# Editing a minibinder against a tungstate transport ATP-binding protein

The target was the tungstate transport system ATP-binding protein of *Anaerosolibacter carboniphilus*.

Target sequence: MESIFKINNLMKQFKGKTVLSIDELNIQRGAVTAIIGPSGAGKSTLLSILNGLTTPDGGKILFEDQDISGGIKHGDYNRRSMAMVFQNAVMFQGTVFENIAYGLKLRGMPEHEVKVRVNEVLELIGLKEIAYQKAETISGGEAQRIALARAMVFKPKVLFLDEPTANLDPANVTQIEKLIVHAKEHYGTTVILVTHNMFQAKRLANYTVFMMNGSIVEYGSNEEVFANPSNEKTKLFISGEMIY

Starting binder sequence: SEELIKLKKEIKKVLKEVLKLIKDEQARMQVKNFFDIILGFVDTVKELKKTLKFLERMKKELEQ

Computed backbone of the complex, before any changes:
Amino acid sequence: MESIFKINNLMKQFKGKTVLSIDELNIQRGAVTAIIGPSGAGKSTLLSILNGLTTPDGGKILFEDQDISGGIKHGDYNRRSMAMVFQNAVMFQGTVFENIAYGLKLRGMPEHEVKVRVNEVLELIGLKEIAYQKAETISGGEAQRIALARAMVFKPKVLFLDEPTANLDPANVTQIEKLIVHAKEHYGTTVILVTHNMFQAKRLANYTVFMMNGSIVEYGSNEEVFANPSNEKTKLFISGEMIY
Amino acid sequence: SEELIKLKKEIKKVLKEVLKLIKDEQARMQVKNFFDIILGFVDTVKELKKTLKFLERMKKELEQ
Repeated sequence: MESIFKINNLMKQFKGKTVLSIDELNIQRGAVTAIIGPSGAGKSTLLSILNGLTTPDGGKILFEDQDISGGIKHGDYNRRSMAMVFQNAVMFQGTVFENIAYGLKLRGMPEHEVKVRVNEVLELIGLKEIAYQKAETISGGEAQRIALARAMVFKPKVLFLDEPTANLDPANVTQIEKLIVHAKEHYGTTVILVTHNMFQAKRLANYTVFMMNGSIVEYGSNEEVFANPSNEKTKLFISGEMIY
Repeated sequence: SEELIKLKKEIKKVLKEVLKLIKDEQARMQVKNFFDIILGFVDTVKELKKTLKFLERMKKELEQ
């Protein structure tokens, strides 16, 4: 198995308090890795660091064997390889089509190629019929599918998903999950999913990381973590019995 | 090359101003991430000018 991220002795502080302290974490290429844990466990901070939005205060991060611990510079090949979808989609002024297309257009991609790519993802997310509606009139669940399409249209090597289905109804959850599976199965995308929904992690992930208080409590295959956790805190969290 | 450096500097300035106008932290991070990605792809004067124009339009909308 090949690791796309290799993380050693990662440390992050905020206002003098340690929010992350990770001795070792290796993320497998082409797999879905879920990160679960209680609020304040450091999950979103870890995603922001791996995505290059936040610089760590110590440790080492290798992405495809390249050191990105000091951050990812603008114009860097590694910056092009990653995309992130956040919990609440922000829509830009313009149509649904334009929201998906903006990054390709700003890059200077020829218009016919932009149309092909955007129409492909519009079909995938089931929103082709509303492509030319104004994005600000769209429901939250549709906005989230558009945000996922906006990230996927770049065909990133890594897709970071930070609570991508929180506050969505079950029909939209199902659609987002199908899109995640599609990215992994058909594009070979490495997916790193932060979720508080343990059933979602169980359904989608190949590997699960349980975090608590900025540290990794348990990491392994989904079967090992959910069926036979080695740590009592993991067992309590999965059963819903943990008080935090 | 000096024009590219000047444009990248101006884009970062306007982006900082845009981010200050966005009160919600999650929305702010999302906008920051989008433009960090775009700046990873755009390398020409033409592309950078388009990016600056898009950011200035976004700033104007947020100020309303």

All structures and outcomes here were computed, and none was confirmed by experiment.

## Mutant 1: M29A, K32A, N33D and L39R

On binder helix 2, Met29, Lys32 and Asn33 lay against the target's Leu53. Met29 and Asn33 also met its Phe86, Asn33 hydrogen-bonded to its Asn51, and Leu39 touched its His74.

Predicted affinity decreased, so the starting sequence remained the working design. Asp33 formed a salt bridge with the target's Arg79, and Arg39 still reached His74, but positions 29, 32 and 33 all left Leu53. Uncovering that hydrophobic side chain may have outweighed the new charge pair.

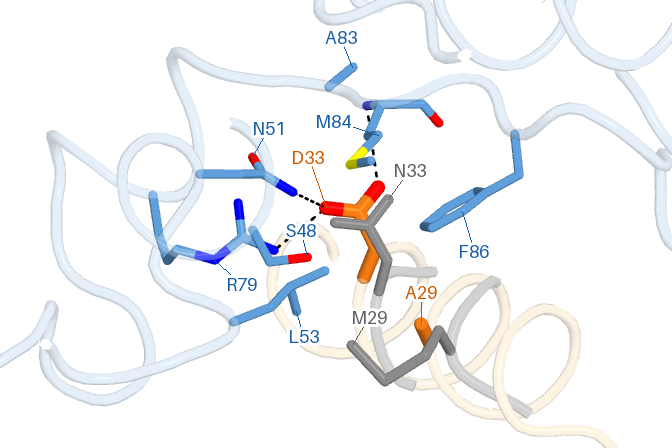
N33D and M29A near the target's Asn51, Leu53, Arg79 and Phe86, with old side chains gray, new ones orange and target residues blue. The close-ups each come from a single predicted structure, whose polar contacts are dashed; the description keeps to bonds found in a majority of the models.

## Mutant 2: F34V and L39Q

The binder's Phe34 sat among the target's Phe92, Gly103 and Arg150, while Leu39 rested on the target's His74.

Computed binding went down sharply, and both edits were dropped. No reliable complex emerged. Valine may have been too small to fill the ring's place, although the glutamine could also have contributed.

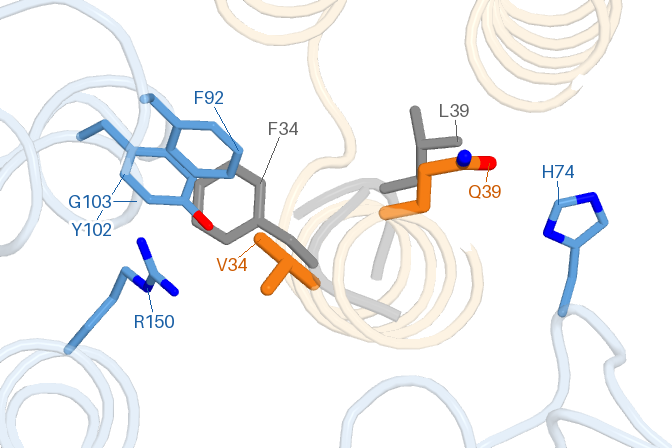
F34V and L39Q with the target's His74, Phe92, Gly103 and Arg150.

## Mutant 3: L39H

This edit changed only the binder's Leu39, the neighbor of the target's His74.

It was predicted to be deleterious and was not kept. His39 found no lasting partner, and the binder's Met29 and Phe41 lost hydrophobic contacts elsewhere. Leucine may have helped seat the whole helix in a way the more polar ring did not.

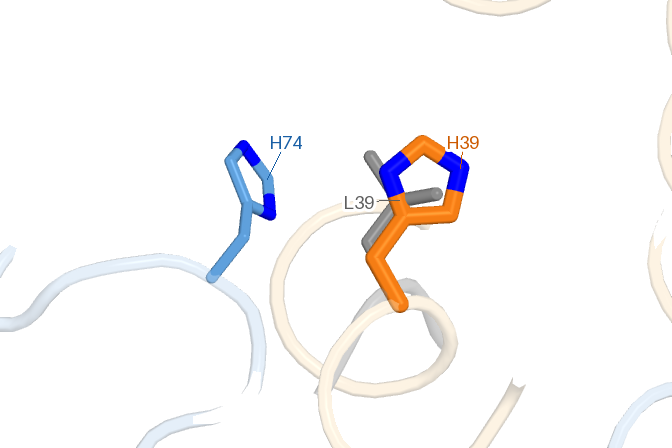
L39H beside the target's His74.

## Mutant 4: L39M and G40M

Beside the Leu39 contact with the target's His74, the binder's Gly40 made a backbone hydrogen bond to the target's Arg80.

The calculation strongly disfavored the pair, which was discarded. The binder could not be placed with confidence. A long side chain replacing glycine might have crowded a close approach to the target, but the two methionines were not tested separately.

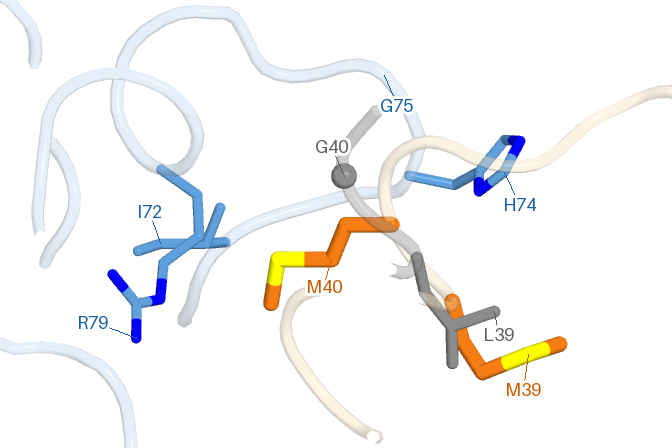
G40M and L39M near the target's Ile72, His74, Gly75 and Arg79.

## Mutant 5: M29Y, L39H, V42E and T51Y

The binder's Met29 covered the target's Leu53 and Phe86, and Leu39 met its His74. The binder's loop residue Val42 grazed the target's Leu106 and Arg107, and Thr51 on binder helix 3 grazed Leu106.

Predicted affinity fell steeply, leaving the working design unchanged. Tyr29 kept the methionine's partners, His39 hydrogen-bonded to His74, Tyr51 stayed marginal and Glu42 had no stable partner. Elsewhere, the binder's Phe41 lost the target's Phe154, and its Glu47 lost Arg107. These shifts may have mattered, but the contacts did not explain so large a drop.

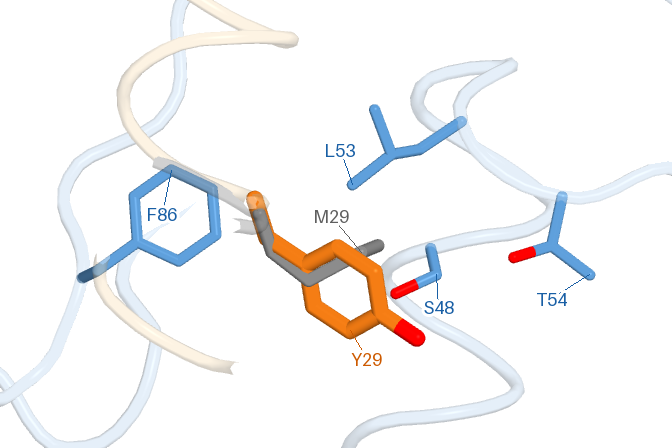
M29Y with the target's Ser48, Leu53, Thr54 and Phe86.

## Mutant 6: Q30F and F54L

The binder's Gln30 lay along the target's Phe86, Ala89 and Val90 and hydrogen-bonded to the backbone of Asn88 and Val90. On binder helix 3, Phe54 touched the target's Phe92, Tyr102 and Leu106.

The edits were predicted to destabilize the complex severely and were set aside. The modelled placement was too uncertain to interpret. Phenylalanine cannot make glutamine's side-chain hydrogen bonds, and leucine offers less surface than an aromatic ring, so either edit could have been costly.

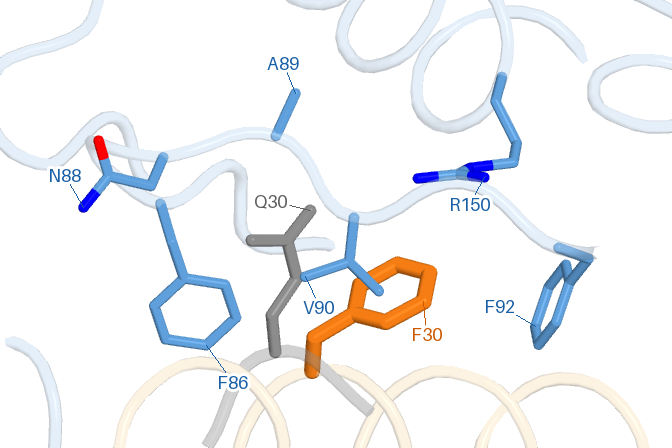
Q30F near the target's Phe86, Asn88, Val90 and Arg150.

## Mutant 7: F54V

Here the only edit was to the binder's Phe54, which spanned the target's Phe92, Tyr102 and Leu106.

Computed binding went down, and phenylalanine stayed. Val54 reached only Tyr102. The short, branched side chain apparently could not bridge this hydrophobic patch.

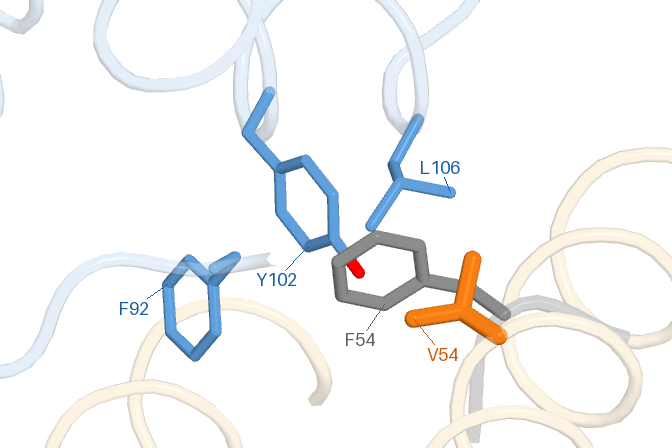
F54V with the target's Phe92, Tyr102 and Leu106.

## Mutant 8: A27N, F34W, D36N and M58F

On binder helix 2, Ala27 brushed the target's Val90, Phe34 met its Phe92, Gly103 and Arg150, and Asp36 lay against its Arg79. Met58 on helix 3 also touched Phe92.

Predicted affinity increased, and this mutant became the working design. Trp34 retained the old partners and added the target's Tyr102 and Leu106. Asn27 settled against Val90, while Asn36 and Phe58 kept their predecessors' neighbors. Fuller coverage of the hydrophobic patch by tryptophan was a plausible cause, though no edit was isolated.

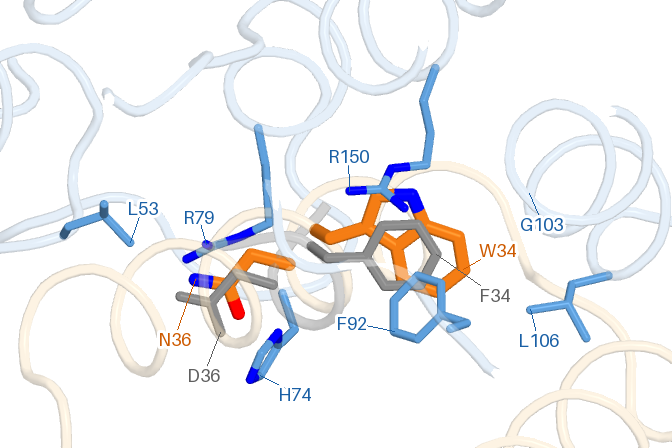
F34W and D36N with the target's Arg79, Phe92, Gly103, Leu106 and Arg150.

## Mutant 9: F41Y

Near the end of binder helix 2, Phe41 lay against the target's Arg80, Arg107 and Phe154.

The edit was predicted to be beneficial and joined the working design. Tyr41 stayed against both arginines and hydrogen-bonded to the backbone of Phe154. The binder's Asn33 also gained contacts along the target's strand from Met82 to Met84. Tyrosine probably suited the site because it added a polar group while preserving a flat ring for the arginines to lie on.

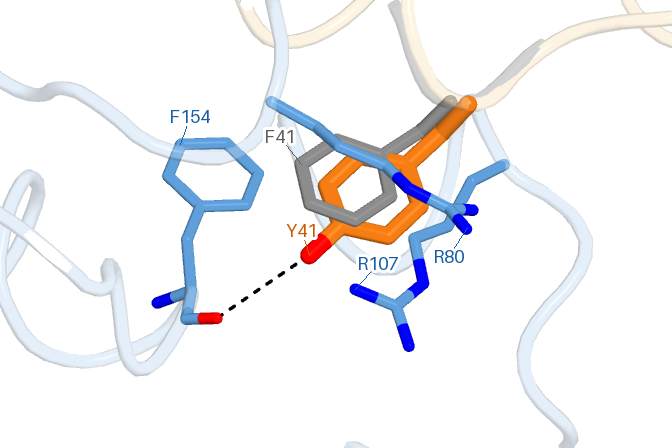
F41Y with the target's Arg80, Arg107 and Phe154.

## Mutant 10: I37F and E61S

On binder helix 2, Ile37 touched the target's Ala83 and Phe154. On helix 3, Glu61 lay against the target's Gln93 and hydrogen-bonded to its backbone.

The calculation disfavored this mutant, and it was not adopted. Phe37 reached further, to the target's Arg80, Met82 and Arg107, but Ser61 scarcely reached Gln93. The binder's Gln26, Lys32 and Asn33 also lost contacts. The larger ring may have displaced the helix, or serine may have been too short.

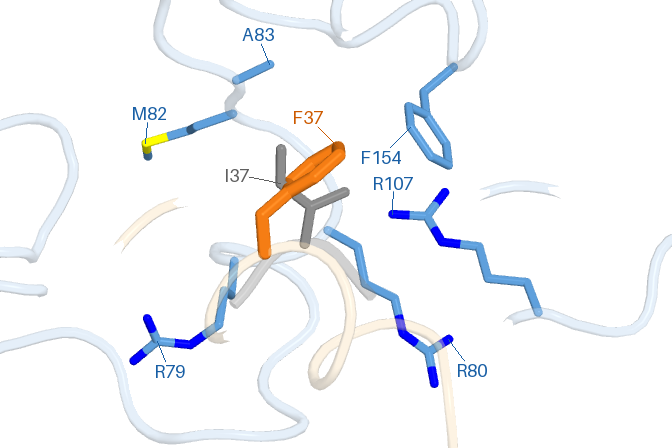
I37F among the target's Arg80, Met82, Ala83, Arg107 and Phe154.

## Mutant 11: K32H, N36M, F54Y and E61K

The binder's Lys32 touched the target's Leu53 and hydrogen-bonded to its backbone, while Asn36 skimmed its Leu53 and Arg79. The binder's Phe54 occupied the target's Phe92 patch, and Glu61 bonded to the backbone of the target's Gln93.

Computed binding dropped greatly, and all four edits were abandoned. No dependable arrangement was found, so the cause remained open. Burying a hydroxyl at position 54 and reversing the charge at 61 were among the possibilities.

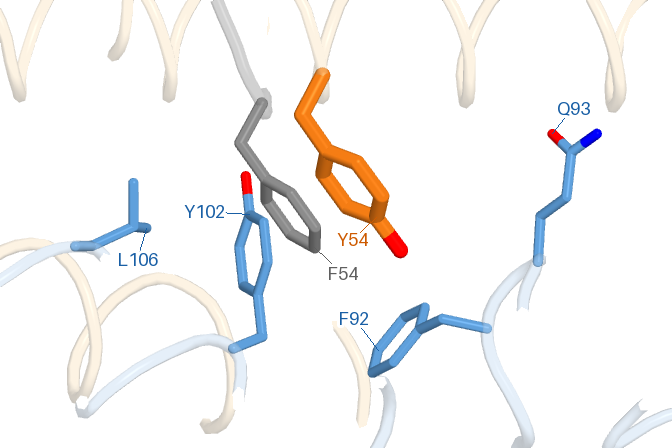
F54Y near the target's Phe92, Gln93, Tyr102 and Leu106.

## Mutant 12: Y41R

The binder's Tyr41 rested against the target's Arg80 and Arg107 and bonded to the backbone of its Phe154.

Arginine was predicted to be strongly deleterious, so tyrosine remained. Arg41 still touched both target arginines, bringing like charges together, and the hydrogen bond disappeared. Repulsion and loss of the ring probably both contributed.

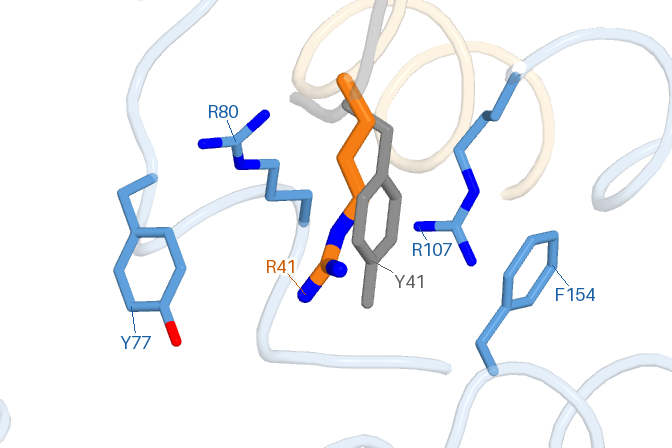
Y41R with the target's Tyr77, Arg80, Arg107 and Phe154.

## Mutant 13: Q30E and Y41L

The binder's Gln30 hydrogen-bonded to the target's Arg150 and to the backbone of its Asn88 and Val90. The binder's Tyr41 lay against the target's Arg80 and Arg107 and bonded to the Phe154 backbone.

Predicted affinity decreased greatly, and neither edit was retained. Glu30 traded the backbone bonds for a salt bridge with Arg150. Leu41 touched Arg80 and Phe154 but lost Arg107 and the hydrogen bond, suggesting that hydrophobicity alone could not replace the ring. This mutant by itself could not separate the two effects.

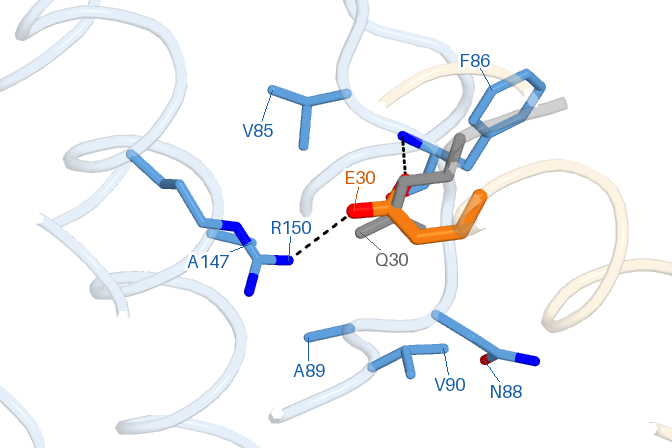
Q30E near the target's Phe86, Asn88, Val90 and Arg150.

## Mutant 14: K8R and E61Q

Lys8 on binder helix 1 had no regular contact with the target. The binder's Glu61 touched the target's Gln93 and bonded to its backbone.

The pair was predicted to stabilize the complex and entered the working design. Arg8 remained off the interface, whereas Gln61 hydrogen-bonded to the backbone of the target's Met91 and Gln93 and touched its Phe92. The binder's Trp34 also reached the target's Phe154, and Phe58 reached its Val90. An amide can both donate and accept hydrogen bonds, which made Gln61 the likelier contributor, although it was not tested alone.

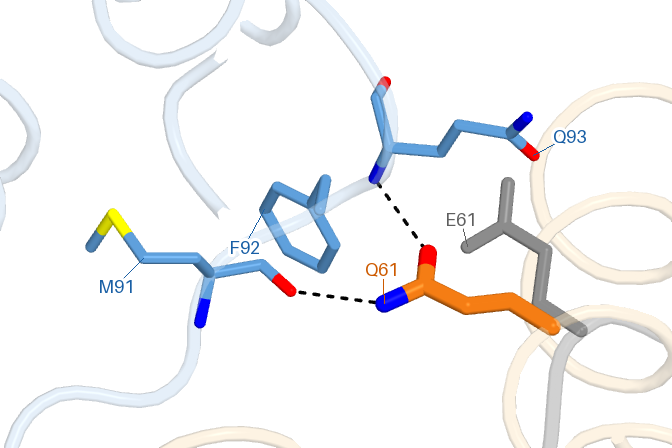
E61Q with the target's Met91, Phe92 and Gln93.

## Mutant 15: N33S

The binder's Asn33 touched the target's Leu53, Ala83 and Met84 and hydrogen-bonded to the backbone of Met82 and Met84.

The edit was predicted to be about neutral, and asparagine was kept. Ser33 left the strand but stayed on Leu53 and bonded to the target's Asn51, while the binder's Asn36 gained a bond to the target's Arg79. One polar network apparently compensated for another.

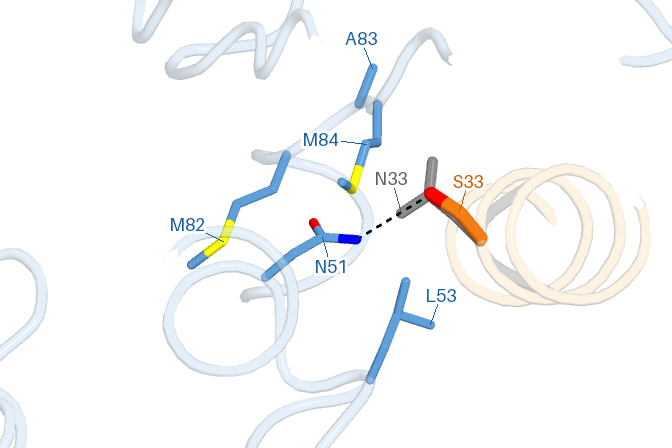
N33S near the target's Asn51, Leu53, Met82, Ala83 and Met84.

## Mutant 16: Q30E

The binder's Gln30 ran along the target's Phe86, Ala89 and Val90, bonding to Arg150 and the Asn88 and Val90 backbone.

Computed binding was essentially unchanged, and glutamine stayed. Glu30 formed a salt bridge with Arg150 and a hydrogen bond to the Phe86 backbone, which seemingly offset the lost contacts. This pointed to Y41L as the main liability in mutant 13, though the working design had since changed.

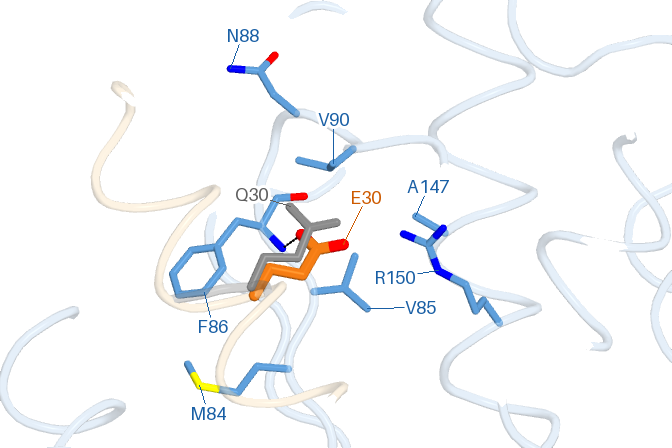
Q30E with the target's Phe86, Asn88, Val90 and Arg150.

## The final design

Mutant 14 was the best overall, carrying K8R, A27N, F34W, D36N, F41Y, M58F and E61Q. Its predicted affinity was far above that of the start, and its interface was modelled with confidence.

Final binder sequence: SEELIKLRKEIKKVLKEVLKLIKDEQNRMQVKNWFNIILGYVDTVKELKKTLKFLERFKKQLEQ

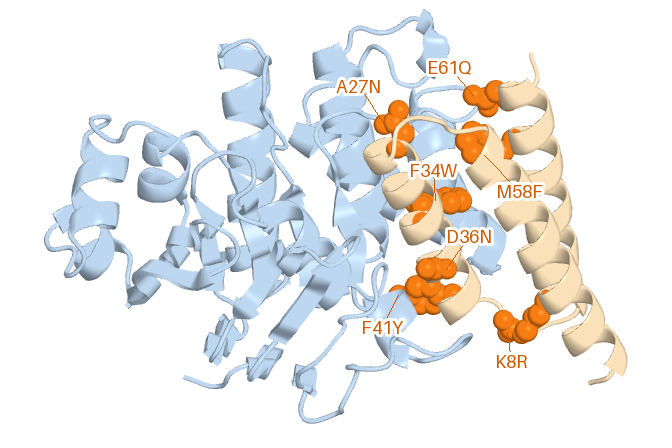
The whole final complex, with the target pale blue, the binder pale orange and side chains that differ from the start as orange spheres.

## What this target wants from a binder

The predictions favored large aromatic side chains over the target's patch around Phe92, Tyr102 and Leu106, supplied by the binder's Trp34, Phe54 and Phe58. Only position 54 was tested alone, and valine there was disfavored. Against the target's Arg80 and Arg107, the calculation preferred an uncharged ring at binder position 41, with tyrosine ahead of phenylalanine, although tyrosine's bond to Phe154 was not seen in the final model.

Along the target's exposed backbone, the favored design placed polar side chains at binder positions 30, 33 and 61. Position 30 accepted glutamine or glutamate, position 33 accepted asparagine or serine, and glutamine at 61 was the likely source of a predicted gain. The binder's Met29, Ile37, Leu39 and Gly40 were best left alone, though most evidence for that came from combined edits.

The predictions argued against shrinking the aromatic residues, putting positive charge beside the target's Arg80 and Arg107, and assuming that a new salt bridge or extra contacts would strengthen binding.